# Tuning a minibinder against a Cuniculiplasma NUDIX hydrolase

The target was a NUDIX family hydrolase from Cuniculiplasma, possibly a single domain of the protein.

Target sequence: MVARNETAVSLLLSHGHLLLLKRRARPDDPWSGDMCFPGGFVKEGETPYKASLRELREETGIEEQFVYFQFEHKVFHPVRSSSINVHPFVYICEEMLTVNPDSEIERGGWYKLGSEVRAHDERMGDYIKWNGDIVWGLTFRIYDSLKNILYEMSINND

Starting 70-residue minibinder: QTNKEALEELIDIVQEIAQFVSPSDIIEFLEDQAEESDGEFKELLEKVIELVKENGPDDVSAIIKILKKL

Folding the sequences together gives this model.
């Protein structure tokens, strides 16, 4: 049965761009400025694959009939816990669809692959600057593991 | 594992998953942890959850602050 330790995220590509979201936060929130993939916990009776699509729809309004599954990447874990699983799923869609964020998402957008700038901070470690936004932590680790594949997919689909 | 160590581990987990789960999902996660716990640790989690719900927690920062006060 699904335990509250299974999560899924969606990496959605379109026209050489990756979809990223900023979760809504208060001005003094230490998480302010962080970008993330659409995603969340897997529900009871749900596969991680279905959870990734449900969360994509809930958080962005993008319906599953417009996205095309490519592959599932290897499972990731939080640094502090090996018991929580993050299942990354890679999708493409034909158009850079409009993001209609839910109440917990401040905004979403399409980030051009190759325009990101890698950076390093003594406290954050390696991270990415992308159009004035920050990608770090677990989101960065997942992206960095996949970026060469995503670049190749972008070239081959152009 | 002491109750303090278990709480510290829980805080670290919440901080990491907050990138891709909502505050409401984190509250549900805490409720599940409390349901699977017993004794003093369960009571601590139930008190945290009550405080979080009473204060209307719409963000992860508020949840983490409450957890750290225990």

The target's site combined nonpolar strand residues, including Phe41 and Val86, with loops bearing Arg4, Arg23, Arg26 and Arg80. The binder met it mainly through its first two helices. All structures and binding effects here were computed, and only experiments could confirm them.

## Round 1: positions 19, 29 and 61

Changing binder glutamine 19 to arginine, phenylalanine 29 to leucine and serine 61 to aspartate gave a poorer predicted binder. No reliable placement emerged. Gln19 had hydrogen-bonded to the target's backbone at Trp136, Leu138 and Thr139, an arrangement that the longer arginine may not fit, though either accompanying change could have contributed.

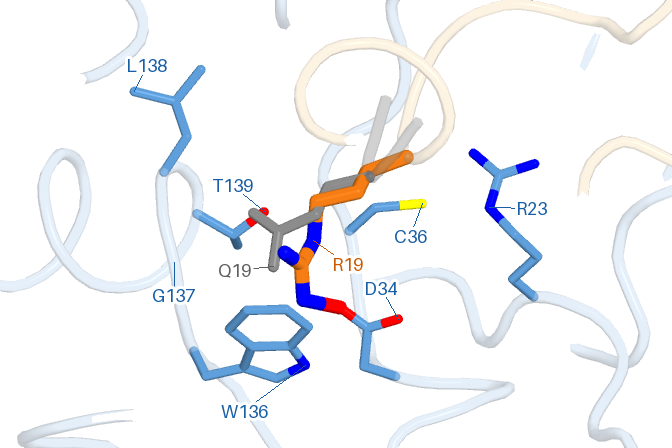
Glutamine 19 to arginine near target Trp136, Leu138 and Thr139, with the old side chain gray, the new one orange and target residues blue. Dashes in these pictures mark polar contacts in a single prediction; the text goes by what most predictions agree on, which may be fewer bonds.

## Round 2: positions 18 and 19

Alanine 18 to aspartate and glutamine 19 to valine were together expected to reduce affinity. Again the binder's position was uncertain. Valine's side chain cannot form hydrogen bonds, so the loss of Gln19's amide was a plausible cause, but it was not tested alone. The starting design remained the running best.

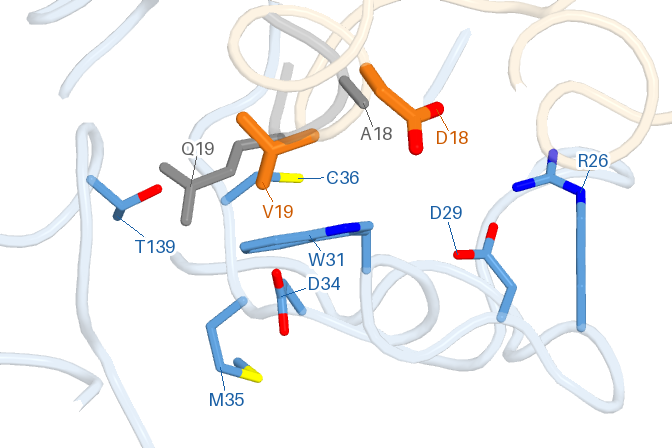
Alanine 18 to aspartate and glutamine 19 to valine, with target Asp34, Cys36 and Thr139.

## Round 3: positions 17 and 20

With isoleucine 17 changed to leucine and phenylalanine 20 to alanine, the design was expected to be a far stronger binder. Leu17 kept the contacts with target Phe41 and Ile84. Phe20 had lain against target Thr7, Val9, Val86 and Leu138, whereas Ala20 formed a backbone-to-backbone hydrogen bond with target Gly40.

Binder Glu16 also gained a hydrogen bond to the backbone of target Leu138. Removing the ring may have let the helix settle more snugly. Both changes were carried forward.

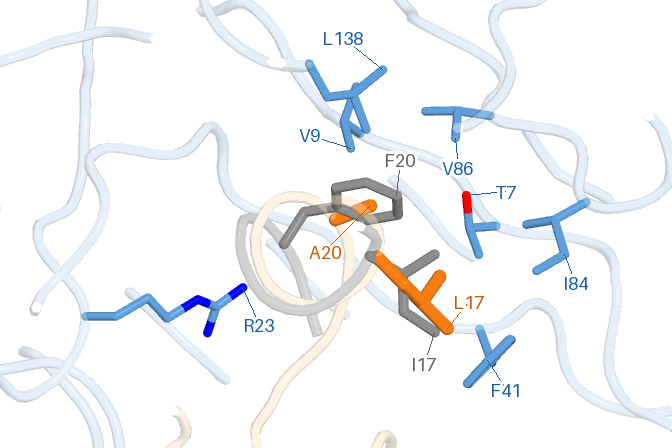
Isoleucine 17 to leucine and phenylalanine 20 to alanine, with target Phe41, Ile84, Val86 and Leu138.

## Round 4: positions 25, 28 and 29

Aspartate 25 to glutamate, glutamate 28 to leucine and phenylalanine 29 to tryptophan produced a better predicted binder. The longer Glu25 reached the backbone of target Phe41 with a hydrogen bond, despite staying near the like-charged Glu55. Leu28 gave up a salt bridge to target Arg4 but bonded to it through its own backbone. Trp29 covered target Phe41 and Ile84, as phenylalanine had, and also reached Arg4. All three entered the running best, sharing the credit.

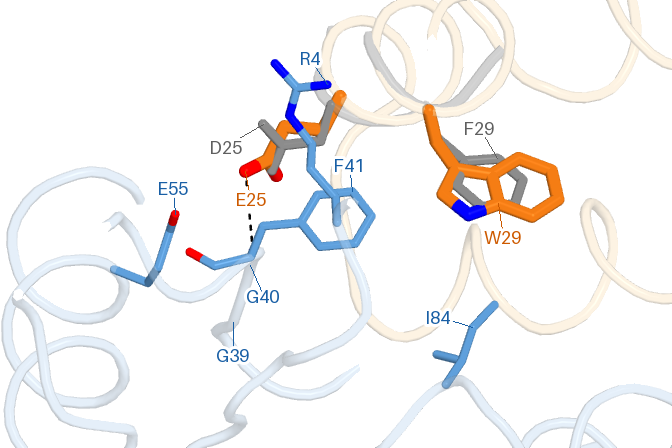
Aspartate 25 to glutamate and phenylalanine 29 to tryptophan, with target Arg4, Phe41, Glu55 and Ile84.

## Round 5: positions 23 and 57

Proline 23 to glutamine with proline 57 to isoleucine left predicted affinity about the same. Gln23 gained a backbone hydrogen bond to target Glu104, while Ile57 made no lasting contact. Binder Val21 lost its bond to target Arg23, perhaps offsetting the gain. Neither change was kept.

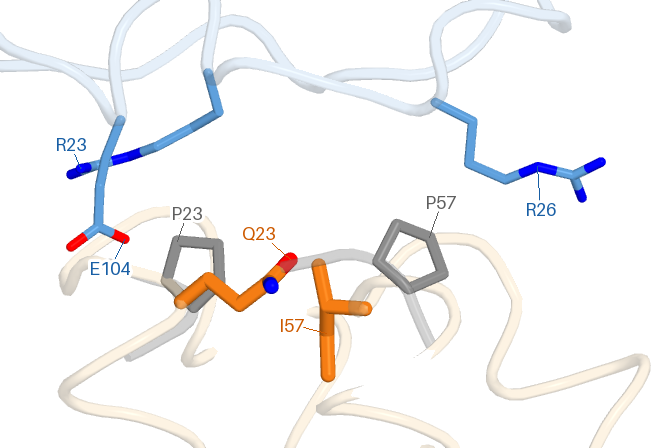
Proline 23 to glutamine and proline 57 to isoleucine, with target Arg23, Arg26 and Glu104.

## Round 6: positions 13 and 23

A design changing isoleucine 13 to valine and proline 23 to serine was comparable by the score. The smaller Val13 still rested against target Arg80 and Ser81. Ser23 hydrogen-bonded to target Glu104, but binder Ser22 and Ser24 lost bonds to that residue, suggesting a mere exchange of partners. The running best stood.

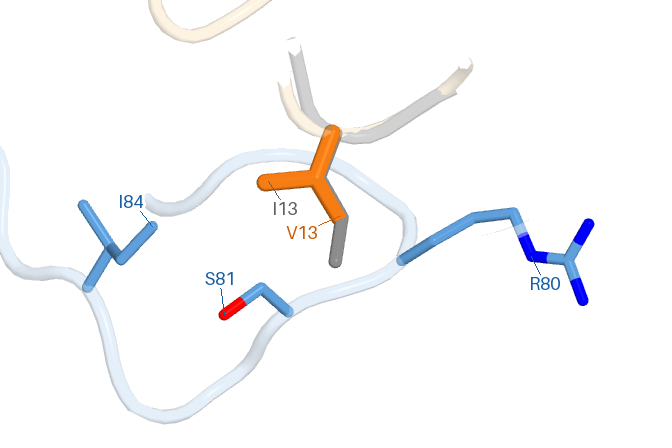
Isoleucine 13 to valine beside target Arg80, Ser81 and Ile84.

## Round 7: positions 16, 24 and 59

Glutamate 16 to aspartate, serine 24 to alanine and aspartate 59 to arginine were expected to have little net effect on affinity. Asp16 preserved the salt bridge to target Arg141 and the bonds to the Val79 and Leu138 backbones. Ala24 lost its hydrogen bonding to target Glu104. Arg59 paired with target Asp28 but sat near the positive Arg26. These trades were not adopted.

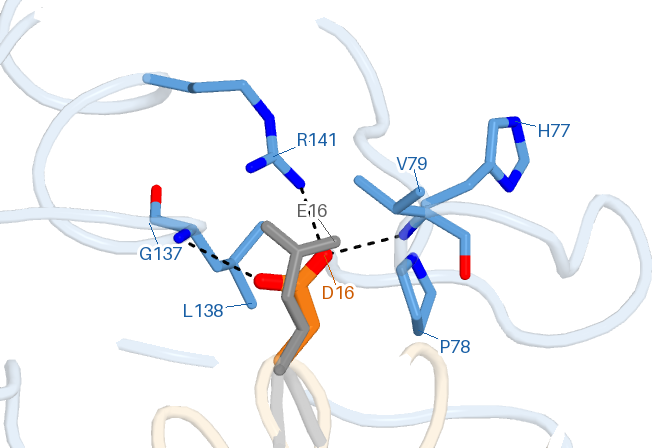
Glutamate 16 to aspartate among target Val79, Leu138 and Arg141.

## Round 8: positions 13, 20 and 24

Isoleucine 13 to glutamate, alanine 20 to asparagine and serine 24 to tyrosine made a far poorer predicted binder, and were discarded. The complex could not be modelled with confidence. Ala20 had sat against target Val86, where burying a polar amide could be costly, although the new charge at 13 or bulk at 24 might also have been responsible.

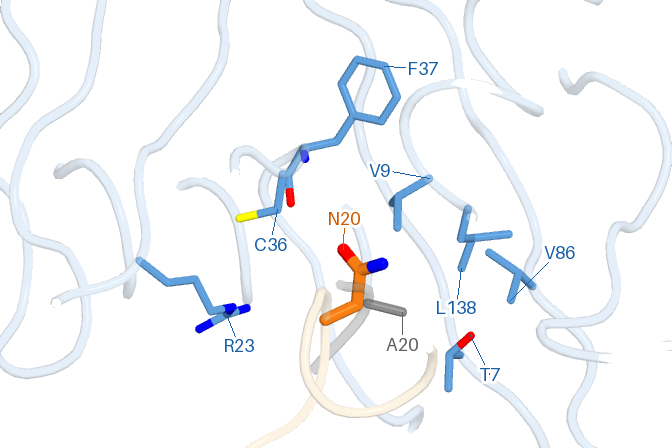
Alanine 20 to asparagine, with target Thr7, Val9, Val86 and Leu138.

## Round 9: positions 16 and 25

After glutamate 16 became phenylalanine and glutamate 25 became asparagine, the design was inferior by the score. Phe16 found contacts with target His77, Ile84 and Val86 but surrendered the Arg141 salt bridge and the backbone hydrogen bonds. Asn25 no longer bonded to target Phe41. Extra nonpolar contact apparently could not repay these polar losses, and both glutamates stayed.

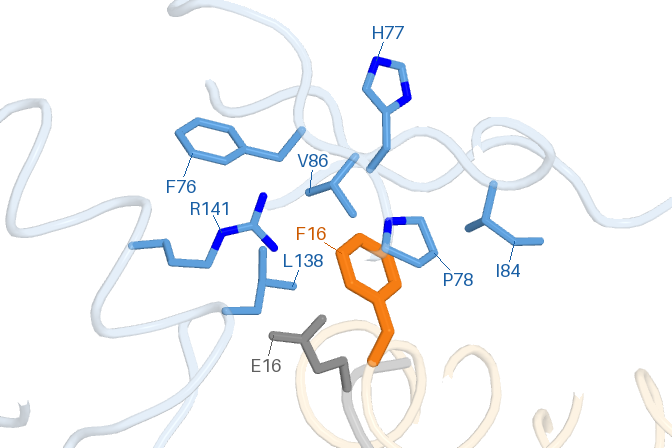
Glutamate 16 to phenylalanine, with target His77, Ile84, Val86 and Arg141.

## Round 10: positions 20 and 28

Alanine 20 to valine and leucine 28 to alanine yielded an equivalent predicted binder. Val20 kept the bond to target Gly40 and added contacts with Thr7 and Leu138, while Ala28 only grazed target Arg4. Position 20 thus seemed to have room for valine, though a gain and a loss may have cancelled. The running best was unchanged.

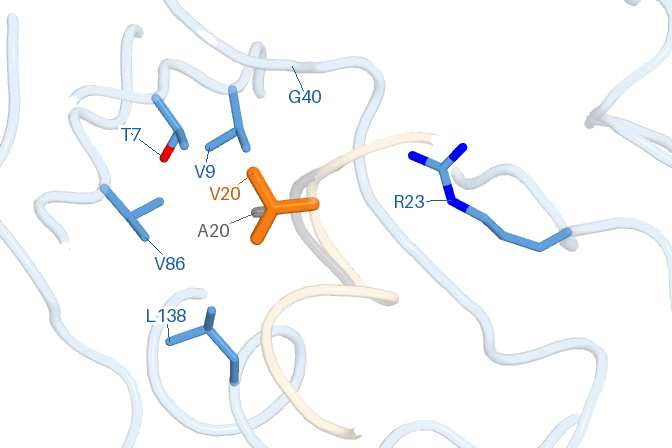
Alanine 20 to valine near target Thr7, Gly40, Val86 and Leu138.

## Round 11: positions 57 and 58

Proline 57 to isoleucine, this time with aspartate 58 to threonine, was expected to enhance affinity. Neither new loop residue made much contact with the target. Asp58 had been near target Glu104, so neutral threonine may have relieved repulsion. Ile57 had brought no net gain in round 5, which pointed toward Thr58 without isolating it. Both were carried forward.

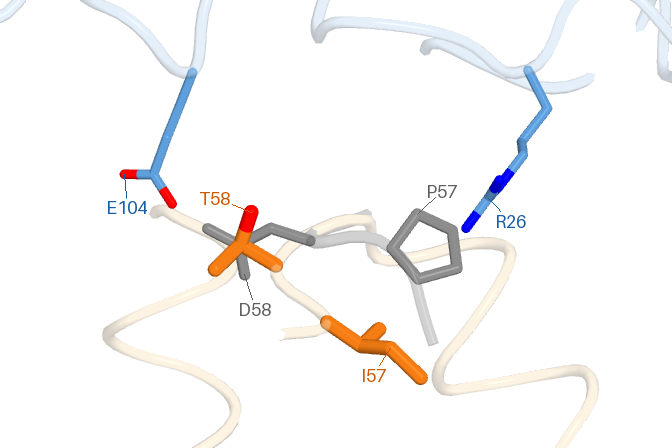
Proline 57 to isoleucine and aspartate 58 to threonine, with target Arg26 and Glu104.

## Round 12: positions 36 and 65

The design with glutamate 36 changed to leucine and lysine 65 to glutamine was superior by the score. Glu36 had only brushed target Ala3, whereas Leu36 nestled against Met1 and Ala3, nonpolar partners suited to leucine. Gln65 made slight contact with target Arg26, and removing lysine's charge may have helped there. The pair joined the running best.

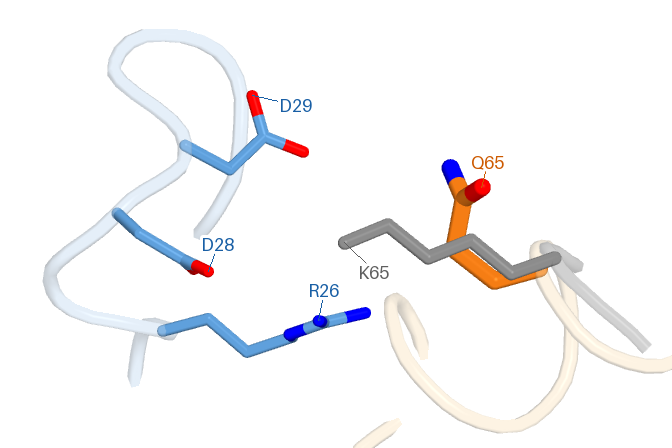
Lysine 65 to glutamine, with target Arg26, Asp28 and Asp29.

## Round 13: positions 9 and 18

Predicted affinity held roughly steady with glutamate 9 changed to aspartate and alanine 18 to serine. Asp9 formed a salt bridge with target Arg80, which binder Asp12 already engaged. Ser18 retained the bond to target Arg23, as expected for one made through the binder's backbone. Neither change was retained.

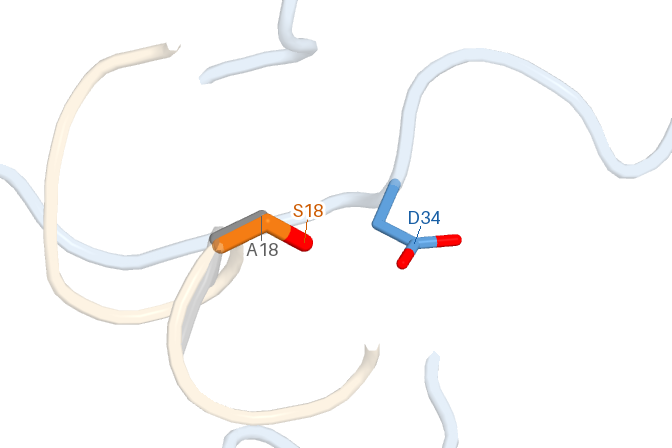
Alanine 18 to serine beside target Asp34.

## Round 14: positions 33 and 62

Glutamine 33 to asparagine and alanine 62 to methionine gave a design expected to bind about as strongly as the running best. Asn33, like glutamine, scarcely met target Ala3. Met62 leaned on target Arg26, but contact with a flexible loop side chain may be worth little. Both were set aside.

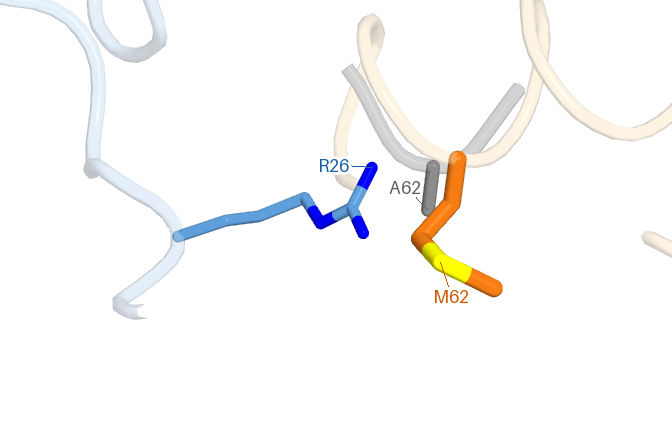
Alanine 62 to methionine beside target Arg26.

## Round 15: positions 17 and 25

Returning leucine 17 to isoleucine while changing glutamate 25 to lysine was expected to reduce affinity sharply. Ile17 lost touch with target Phe41, Lys25 lost the bond to that residue's backbone, and binder Glu16 came away from target Leu138. Lysine might have looked attractive near target Glu55, but it formed no salt bridge and cannot accept a hydrogen bond with its side chain. The pair was dropped.

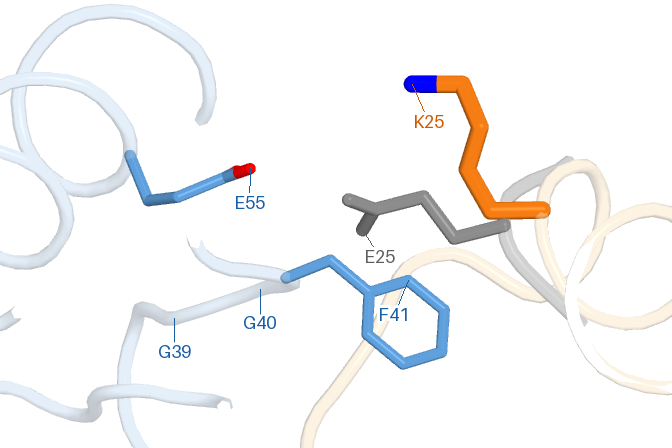
Glutamate 25 to lysine, with target Gly40, Phe41 and Glu55.

## Round 16: positions 21 and 25

With valine 21 changed to threonine and glutamate 25 to glutamine, the design was expected to be a weaker binder. Thr21 stayed against target Gly40 and Phe41 but lost Thr7. Gln25 kept the bond to the Phe41 backbone and added one to target Glu55, so the contacts did not readily explain the decline. A hydroxyl in place of valine's methyl may have been costly. Neither change was kept.

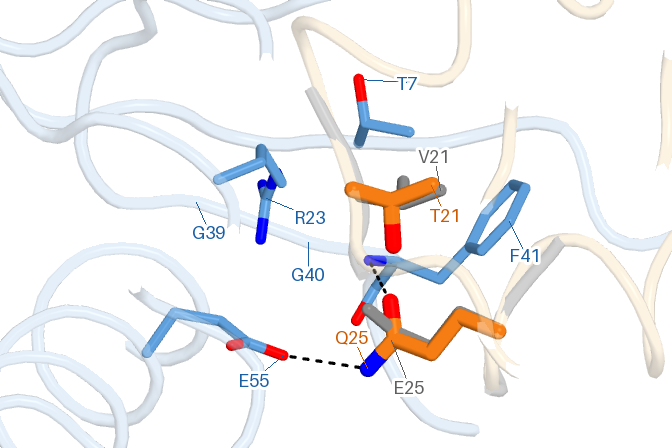
Valine 21 to threonine and glutamate 25 to glutamine, with target Thr7, Phe41 and Glu55.

## What this target wants from a binder

The best design overall came from round 12 and combined the changes from rounds 3, 4, 11 and 12. It was a far better predicted binder than the start, with a confidently modelled interface.

Final sequence: QTNKEALEELIDIVQELAQAVSPSEIILWLEDQAELSDGEFKELLEKVIELVKENGITDVSAIIQILKKL

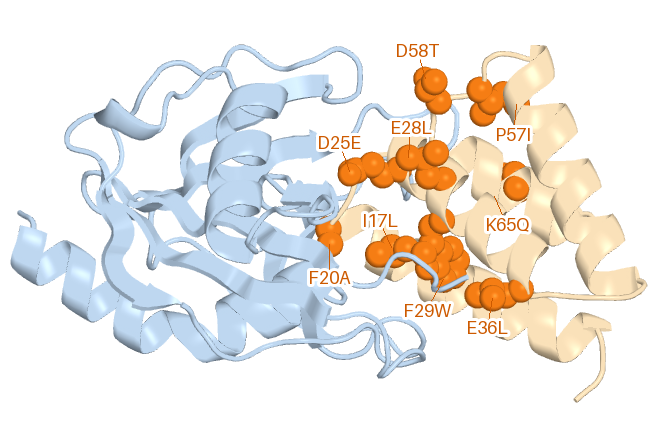
The final complex, with the target pale blue, the binder pale orange and side chains that differ from the start as orange spheres.

The predictions favored a first helix anchored by polar contacts: an acid at binder position 16 for target Arg141 and the nearby backbone, Gln19 for the backbone around Trp136 to Thr139, and a small nonpolar residue at 20, alanine or valine, beside Gly40. Binder Asp12, never varied, paired with target Arg80.

They also favored nonpolar cover, with binder Leu17, Val21 and Trp29 around target Phe41 and Leu36 against Met1 and Ala3. Glutamate was preferred at binder position 25 despite the nearby target Glu55, while a neutral residue at 58 appeared to suit the surface near Glu104.

The predictions argued against replacing binder Gln19 or Glu25, putting an aromatic ring at 16 or 20, and adding polar groups at 20 or 21. Because every round combined changes, each of these preferences remained an inference.